# Side-chain replacements in a minibinder against a DUF3606 protein

The target is a DUF3606 domain-containing protein from Pseudomonadota.

Target sequence: MTVANNDGLLRGPADPKRIDIHSPAEMRHWVREFSRPAAKLNEAITAVGPLVADVRDYLRKHSLYGRPR

Starting binder sequence: SIRALIERLDRTDPARVSRAEDEEIVRELERIARRSPRVRRALDRGEGLVDSMSPAEFALLWAYHYLRSTGRLSAIIKEQVKRALREFERRQ

Here is the predicted structure of the unmutated complex.
């Protein structure tokens, strides 16, 4: 049985393992989850793609001991 | 103005938008979004103050970063930006 197409409403992340950069609601969710600025989340997705695991790794590598210069 | 950018977006065909036109849209979006102290701080300092921003403020911040670094204007992005601009105007 195919689920009805009544999911035209925003339903949160379509895939919990991928970030939809085209959805400001999803981006807001992930900014809160990662506790990182929107600019950094955009940077991460641009650099490594939309997979949550890859983005998390990127943010960890670029959030620690970034020495201001 | 906010209304002027909405009208510009209304008449912009994403499939035919030039790079120069994209840059103009981004510049206007930034100017409008900077009217919010929270968005201005995030743009200038890279701070993610999502809990202090309204959904509309966040959507404008997101749109700026997306269009500037990640993507191109599309039908989906155009409609989301227009929605955010209308809500942002209402809260002014």
């Amino acid at each position: 049985m195919t689920v009805a197409n009544n999911d035209g409403l925003l339903r949160g992340p379509a895939d919990p393992k991928r970030i939809d950069i085209h959805s400001p609601a999803e981006m807001r969710h992930w900014v809160r989850e990662f506790s990182r600025p929107a600019a950094k989340l955009n940077e991460a997705i641009t650099a490594v793609g939309p997979l949550v695991a890859d983005v998390r790794d990127y943010l960890r590598k670029h959030s620690l001991y970034g020495r201001p210069r | 103005s906010i209304r002027a950018l909405i009208e510009r977006l209304d008449r912009t065909d994403p499939a035919r938008v030039s790079r120069a036109e994209d840059e103009e849209i981004v510049r206007e979006l930034e100017r409008i979004a900077r009217r919010s102290p929270r968005v201005r701080r995030a743009l200038d300092r890279g701070e993610g103050l999502v809990d202090s921003m309204s959904p509309a403020e966040f959507a404008l911040l997101w749109a700026y970063h997306y269009l500037r670094s990640t993507g191109r204007l599309s039908a989906i992005i155009k409609e989301q930006v227009k929605r955010a601009l209308r809500e942002f105007e209402r809260r002014q």

All structures and outcomes here are computed predictions, not experimental results.

## Leu61Asn and Gln80Arg

Binder Leu61 packs against target Ala38, while binder Gln80 rests on target Pro24 and hydrogen-bonds to the His22 backbone. The predicted interaction suffers greatly, and the starting design remains the parent sequence. No reliable binding arrangement emerges, possibly because Asn61 makes a nonpolar contact polar or Arg80 is too long.

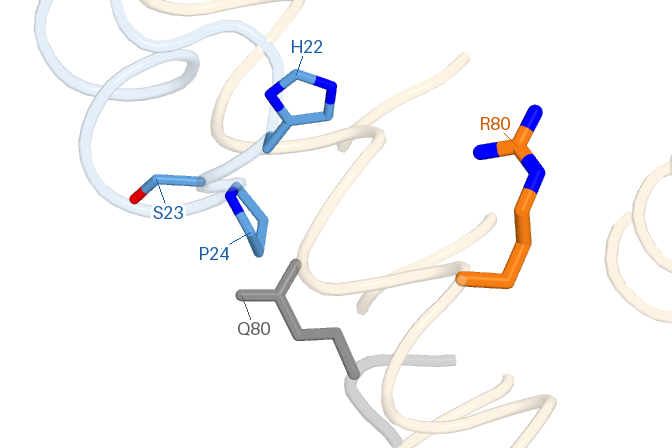
Gln80Arg on the parent's pose near target His22 and Pro24, with the old side chain gray, the new one orange and target residues blue. Each close-up shows one of several predicted models, with close polar atoms joined by dashes; the text goes by what most predictions agree on, which may be fewer bonds.

## Ala63Ile and Ile76Val

Binder Ala63 has no consistent target contact, and Ile76 grazes target His22. The model expects binding to rise, and this design becomes the parent sequence. Ile63 reaches target Pro24 and Val76 packs against His22, although binder Gln80 loses its hydrogen bond. Better nonpolar packing probably outweighs that loss.

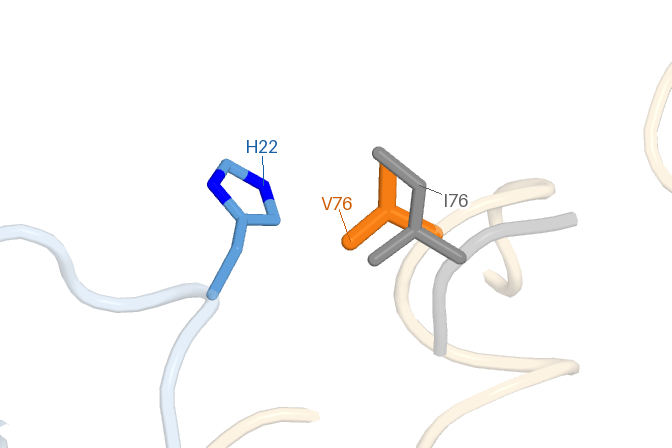
Ile76Val beside target His22.

## Phe58Gln and Ile77Asp

Binder Phe58 covers target Met27, Arg28 and Val31, and Ile77 lies against target His22. The expectation is that these replacements weaken binding greatly, so neither is kept. The binder's placement becomes uncertain, plausibly because both put polar groups at hydrophobic contacts.

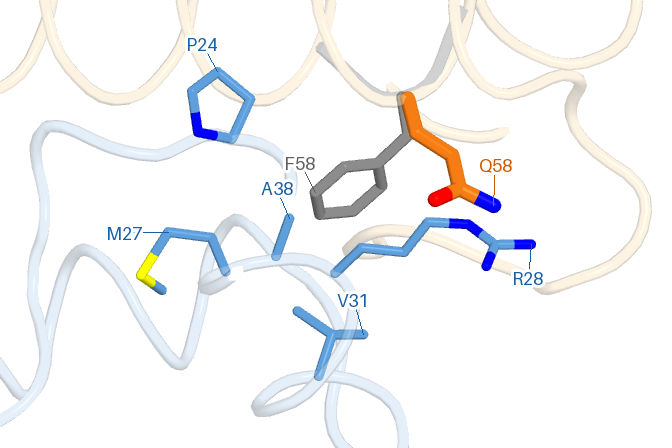
Phe58Gln on the parent's pose, near target Met27, Arg28 and Val31.

## Ala59Phe, Val76Thr and Ile77Lys

Binder Ala59 sits against target Pro24, while Val76 and Ile77 contact target His22. For predicted binding, the combination is highly detrimental and is dropped. The model finds no convincing complex. Phe59 may crowd the proline, or Lys77 may bring charge to a nonpolar contact.

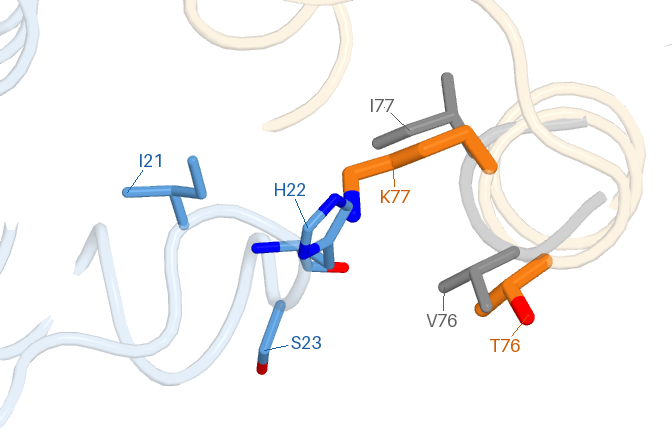
Ile77Lys and Val76Thr on the parent's pose, near target His22.

## Glu47Gly, Asp51Glu and Ala59Gln

Binder Glu47 skims target Pro37, Asp51 forms a salt bridge with target Arg32, and Ala59 meets target Pro24. These replacements leave the modelled hold much looser, and the parent sequence stands. With no dependable structure, the cause is unclear, though Glu51 preserves the charge whereas Gln59 adds bulk at a close contact.

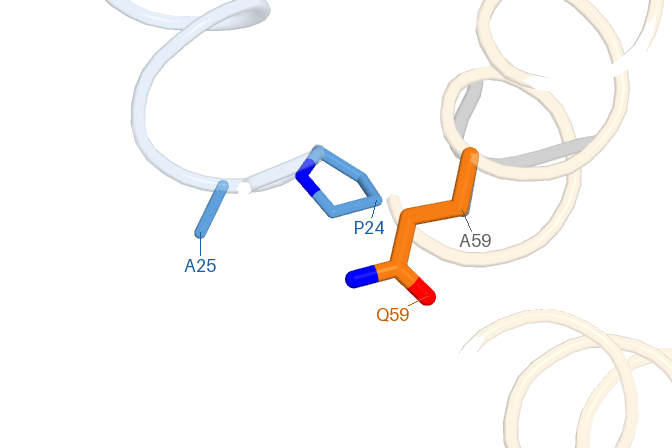
Ala59Gln on the parent's pose, beside target Pro24 and Ala25.

## Ala59Ile and Ser74Leu

Binder Ala59 contacts target Pro24, and loop residue Ser74 brushes target His22. By the model's reckoning, this design binds far more weakly than the parent sequence and is discarded. Its position on the target is unresolved. Aromatic, polar and branched replacements at 59 all accompany losses, suggesting limited room, although none is tested alone.

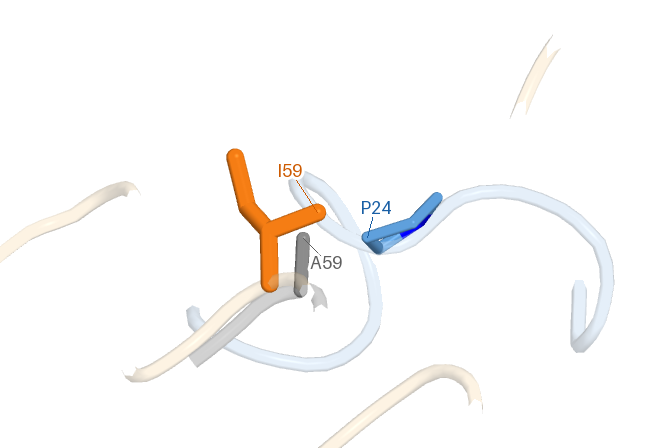
Ala59Ile on the parent's pose, beside target Pro24.

## Val50Glu, Met53Leu and Phe58Ala

Binder Val50 and Phe58 both pack against target Arg28 and Val31. Val50 also makes a backbone hydrogen bond to Arg28, Phe58 reaches target Met27, and binder Met53 grazes Arg28. The computed interaction suffers severely, and nothing carries forward. No clear binding mode remains, probably because Ala58 and Glu50 strip hydrophobic cover from the same patch.

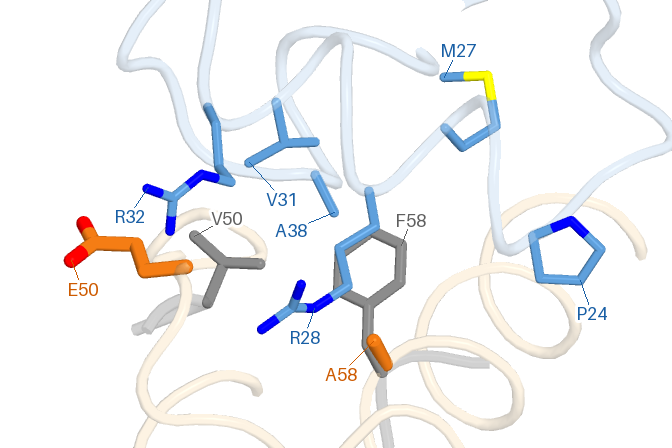
Phe58Ala and Val50Glu on the parent's pose, near target Met27, Arg28 and Val31.

## Phe58Leu, Ile77Thr and Gln80Ser

Binder Phe58 spans target Met27, Arg28 and Val31, Ile77 touches target His22, and Gln80 touches target Pro24. The model expects binding to fall sharply, so the parent sequence stays. The predicted docking is unreliable. Each replacement shrinks a contacting side chain, which may leave too little packing surface.

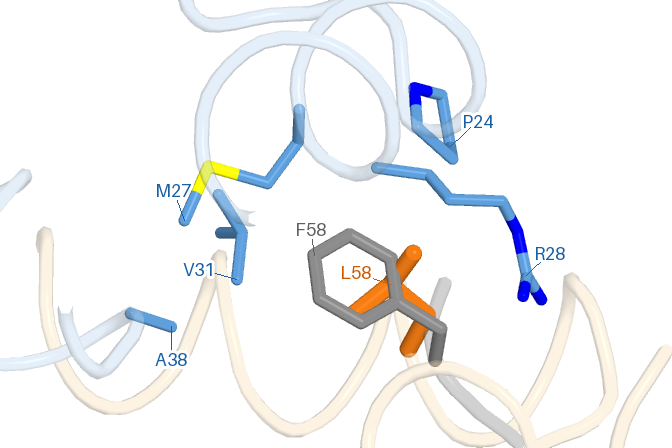
Phe58Leu near target Met27, Arg28 and Val31.

## Phe58Ile, His65Tyr and Ile77Leu

Binder His65 lies over target Ala38, Ala39 and Asn42, while Phe58 covers the target's Met27–Val31 patch and Ile77 meets its His22. The forecast is that these replacements weaken binding substantially, and they are set aside. The model cannot place the binder with confidence. The new residues are broadly similar in chemistry, so shape may be the problem.

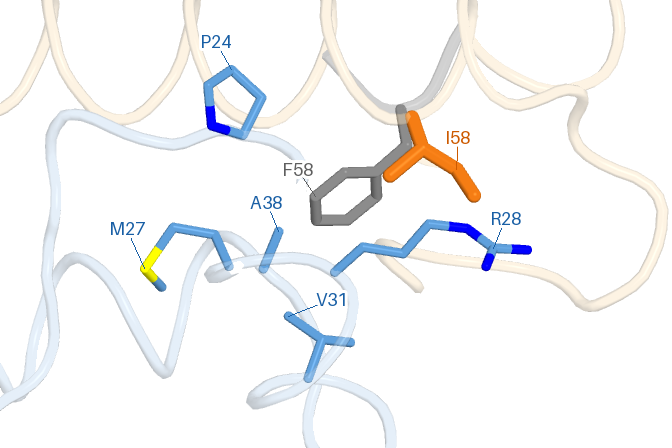
Phe58Ile on the parent's pose, near target Met27, Arg28 and Val31.

## Val50Ile, Phe58Ile and Ser69Glu

Binder Val50 and Phe58 share target Arg28 and Val31, and Ser69 hydrogen-bonds to target Asn42. In the model, this set is strongly detrimental to binding and is not retained. No trustworthy complex forms. Losing the flat ring at 58 is a recurring suspect, though the longer Ile50 or Glu69 could also interfere.

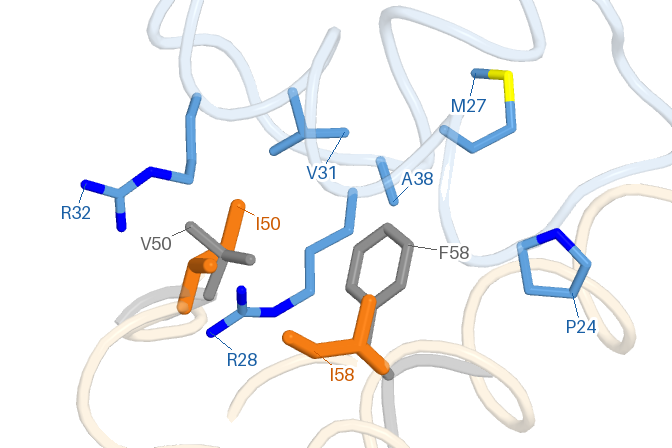
Val50Ile and Phe58Ile on the parent's pose, near target Arg28 and Val31.

## Tyr66Lys and Gln80Asn

Binder Tyr66 packs against target Ile21 and hydrogen-bonds to target His22, while Gln80 rests on target Pro24. The pair leaves the predicted grip far looser and is dropped. Asn80 keeps Pro24 and bonds to the His22 backbone. Lys66 keeps Ile21 but loses His22, as does binder Ile77, suggesting that the tyrosine helps organize contacts around this histidine.

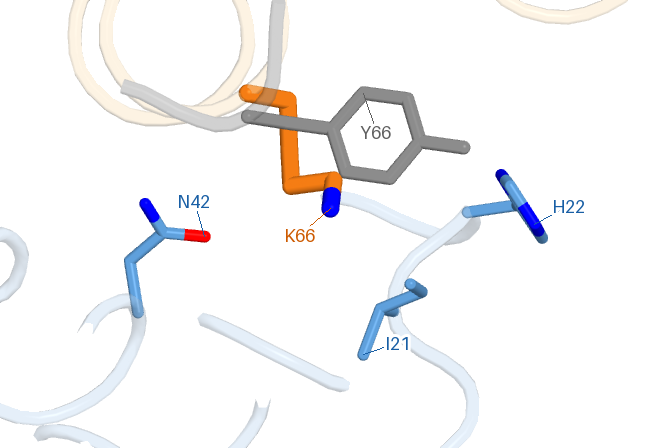
Tyr66Lys near target Ile21, His22 and Asn42.

## Asp22Ala and Gly48Asp

Binder Asp22 has no lasting target contact, and loop residue Gly48 only skims target Pro37. The model rates this design a stronger binder, and it becomes the parent sequence. Asp48 packs against target Pro37 and Ala38 and hydrogen-bonds to the Ala38 backbone. Its carboxylate, a good acceptor for a backbone amide, likely explains the gain, since Ala22 still makes no steady contact.

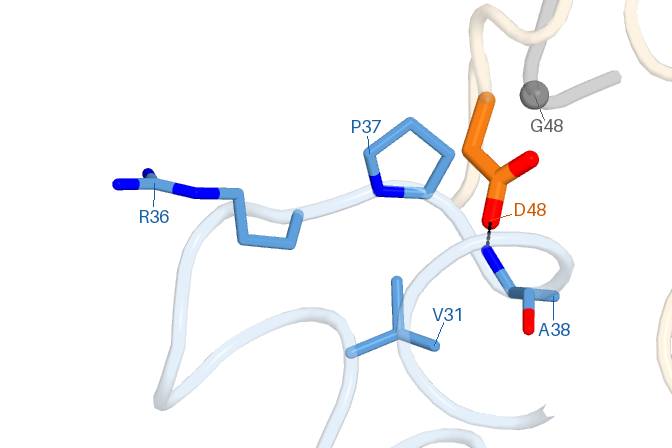
Gly48Asp beside target Pro37 and Ala38.

## Asp10Glu, Pro55Glu and Gln80Asn

Binder Asp10 makes no regular target contact, Pro55 grazes target Arg28, and Gln80 touches target Pro24. The predicted interaction benefits, and all three replacements enter the parent sequence.

Glu55 packs against target Asp7 and hydrogen-bonds to the Gly8 backbone, while Asn80 keeps Pro24 and bonds to the His22 backbone. Binder Phe58 gains packing on Pro24, as does Val76 on His22, and Glu10 makes no steady contact. The new backbone bonds probably help, and the earlier loss with Asn80 now points toward Lys66.

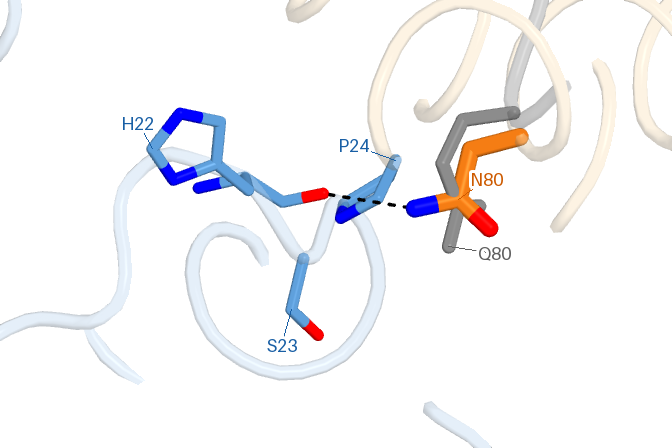
Gln80Asn beside target His22, Ser23 and Pro24.

## Leu61Phe, Tyr66Arg and Ser74Asn

Binder Leu61 contacts target Ala38, Tyr66 packs against target Ile21 and His22 and bonds to the latter, and Ser74 brushes His22. The model expects binding to fall steeply, so the parent sequence is retained.

Phe61 keeps Ala38, and Asn74 has no stable contact. Arg66 keeps Ile21 but trades His22 for a hydrogen bond to target Asn42. Binder Trp62 gains packing on Ile21, but Phe58 loses Ala38, His65 loses Asn42 and Ile77 loses His22. As with lysine, a flexible cation seems a poor substitute for the tyrosine ring.

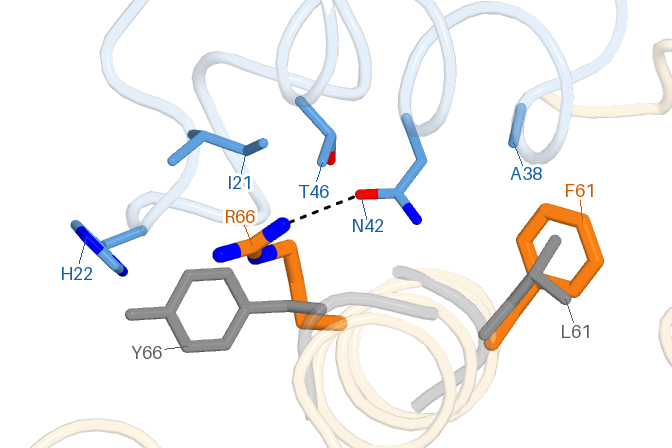
Tyr66Arg and Leu61Phe near target Ile21, His22, Ala38 and Asn42.

## Glu55Ser and Phe58Leu

Binder Glu55 engages target Asp7 and Gly8, and Phe58 spans target Pro24, Met27, Arg28, Val31 and Ala38. The prediction is that the pair weakens binding markedly, and it is discarded. The complex is poorly defined. Serine may be too short to reach the target loop, and leucine too small to fill the patch.

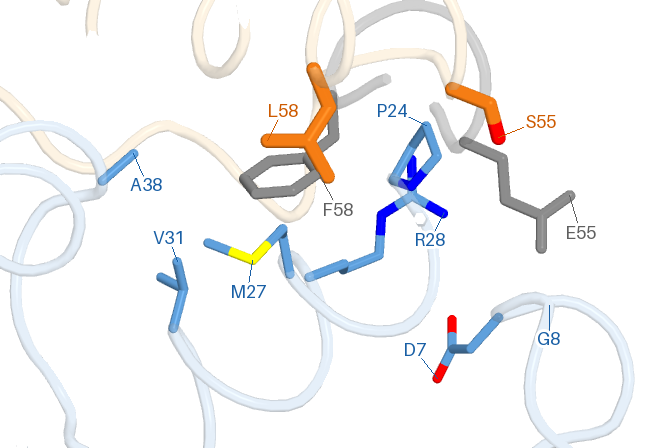
Phe58Leu and Glu55Ser near target Asp7, Gly8, Met27 and Val31.

## Met53Tyr and Trp62Ser

Binder Met53 makes a backbone hydrogen bond to target Arg28. Binder Trp62 bonds to the target's Ile21 backbone and packs against its Met27, Ala38 and Asn42. For computed binding, the pair is very detrimental and is not kept.

Tyr53 preserves the backbone bond, but Ser62 only grazes Met27 and Asn42. Binder Val50 gains target Arg32, while Asp48 loses packing on Ala38 and Phe58 on Pro24. Lost hydrophobic contact at 62 is the likelier cause.

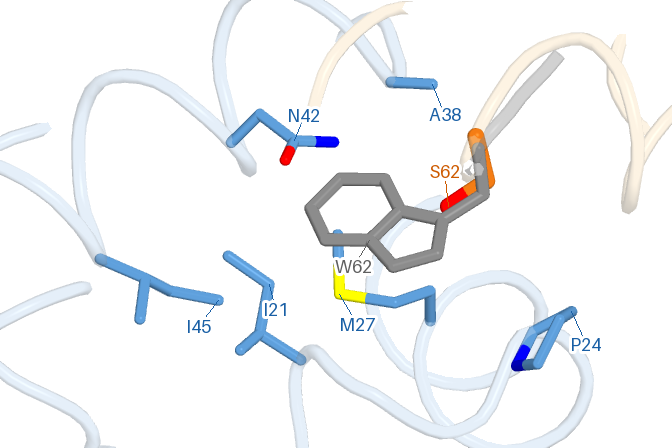
Trp62Ser near target Ile21, Met27, Ala38 and Asn42.

## Asp48Trp and Phe58Met

Binder Asp48 contacts target Pro37 and bonds to the Ala38 backbone, while Phe58 covers the target patch around Met27 and Val31. These replacements leave the predicted hold much looser, so neither carries forward. No credible arrangement is found. Tryptophan lacks the acceptor that aspartate offers, and methionine may not reproduce the ring's broad packing.

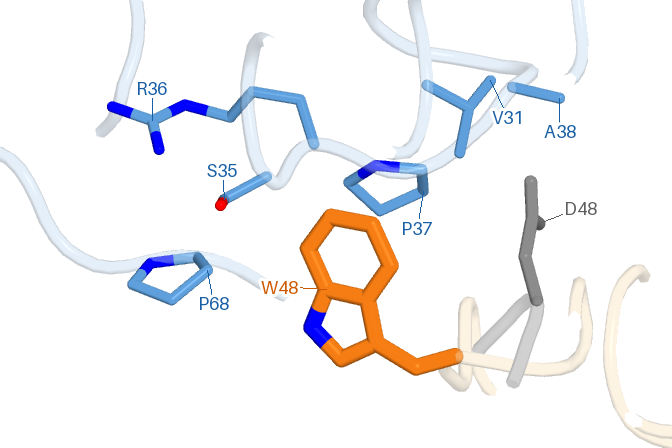
Asp48Trp on the parent's pose, near target Pro37 and Ala38.

## Ser54Asp, Trp62Val and Val76Thr

Binder Ser54 grazes target Arg28, Trp62 engages target Ile21, Met27, Ala38 and Asn42, and Val76 touches target His22. By the model's reckoning, this design binds about as well as the parent sequence, which stays in place.

Asp54 and Thr76 keep their predecessors' contacts. Val62 packs against target Pro24 and Met27 without the Ile21 bond, while binder Phe58 loses Pro24 and Leu61 loses Ala38. Nonpolar packing at 62 may therefore matter more than that bond.

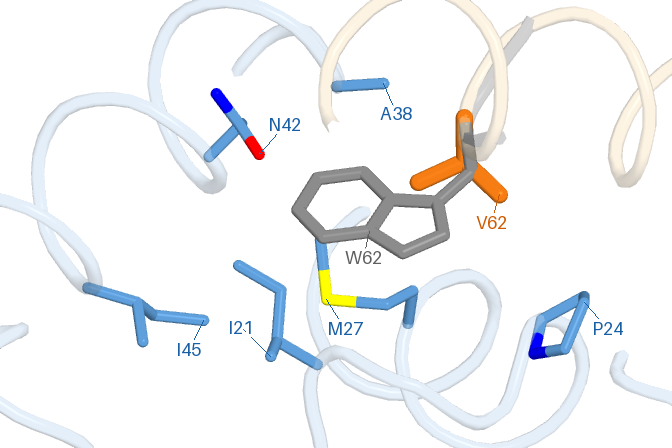
Trp62Val near target Ile21, Pro24 and Met27.

## The resulting design

The best design carries Asp10Glu, Asp22Ala, Gly48Asp, Pro55Glu, Ala63Ile, Ile76Val and Gln80Asn. It is predicted to bind far better than the starting design, through a confidently modelled interface.

Final binder sequence: SIRALIERLERTDPARVSRAEAEEIVRELERIARRSPRVRRALDRGEDLVDSMSEAEFALLWIYHYLRSTGRLSAVIKENVKRALREFERRQ

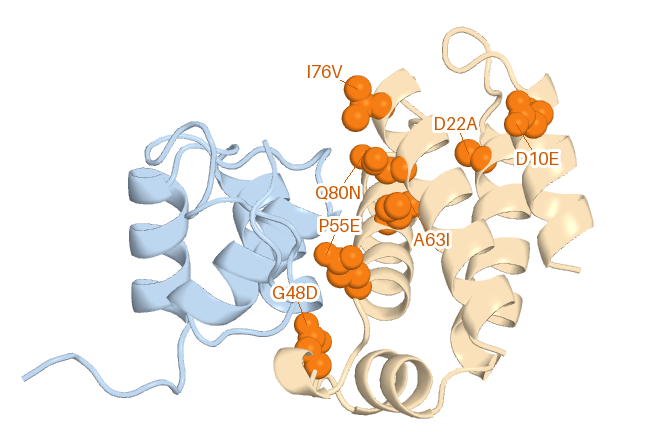
The final complex, with the target pale blue, the binder pale orange and side chains that differ from the start as orange spheres.

## What the predictions favor

Because the replacements come in groups, preferences at single positions remain inferences. The predictions favor a hydrophobic center against target Pro24, Met27, Val31 and Ala38, built from binder Phe58, a small Ala59, Val50, Leu61, Ile63 and a nonpolar residue at 62, either tryptophan or valine. Around target His22, they favor binder Tyr66, Ile77 and a compact valine or threonine at 76.

At the edges, they favor hydrogen bonds to the target backbone, from binder Asp48 to Ala38, Glu55 to Gly8 and Asn80 to His22. Binder Asp51 retains its salt bridge to target Arg32, while His65 and Ser69 engage target Asn42.

The changes to avoid are those that accompany large predicted losses: replacing the ring at binder position 58, enlarging 59, placing serine at 62, or introducing charge at 50, 66 or 77.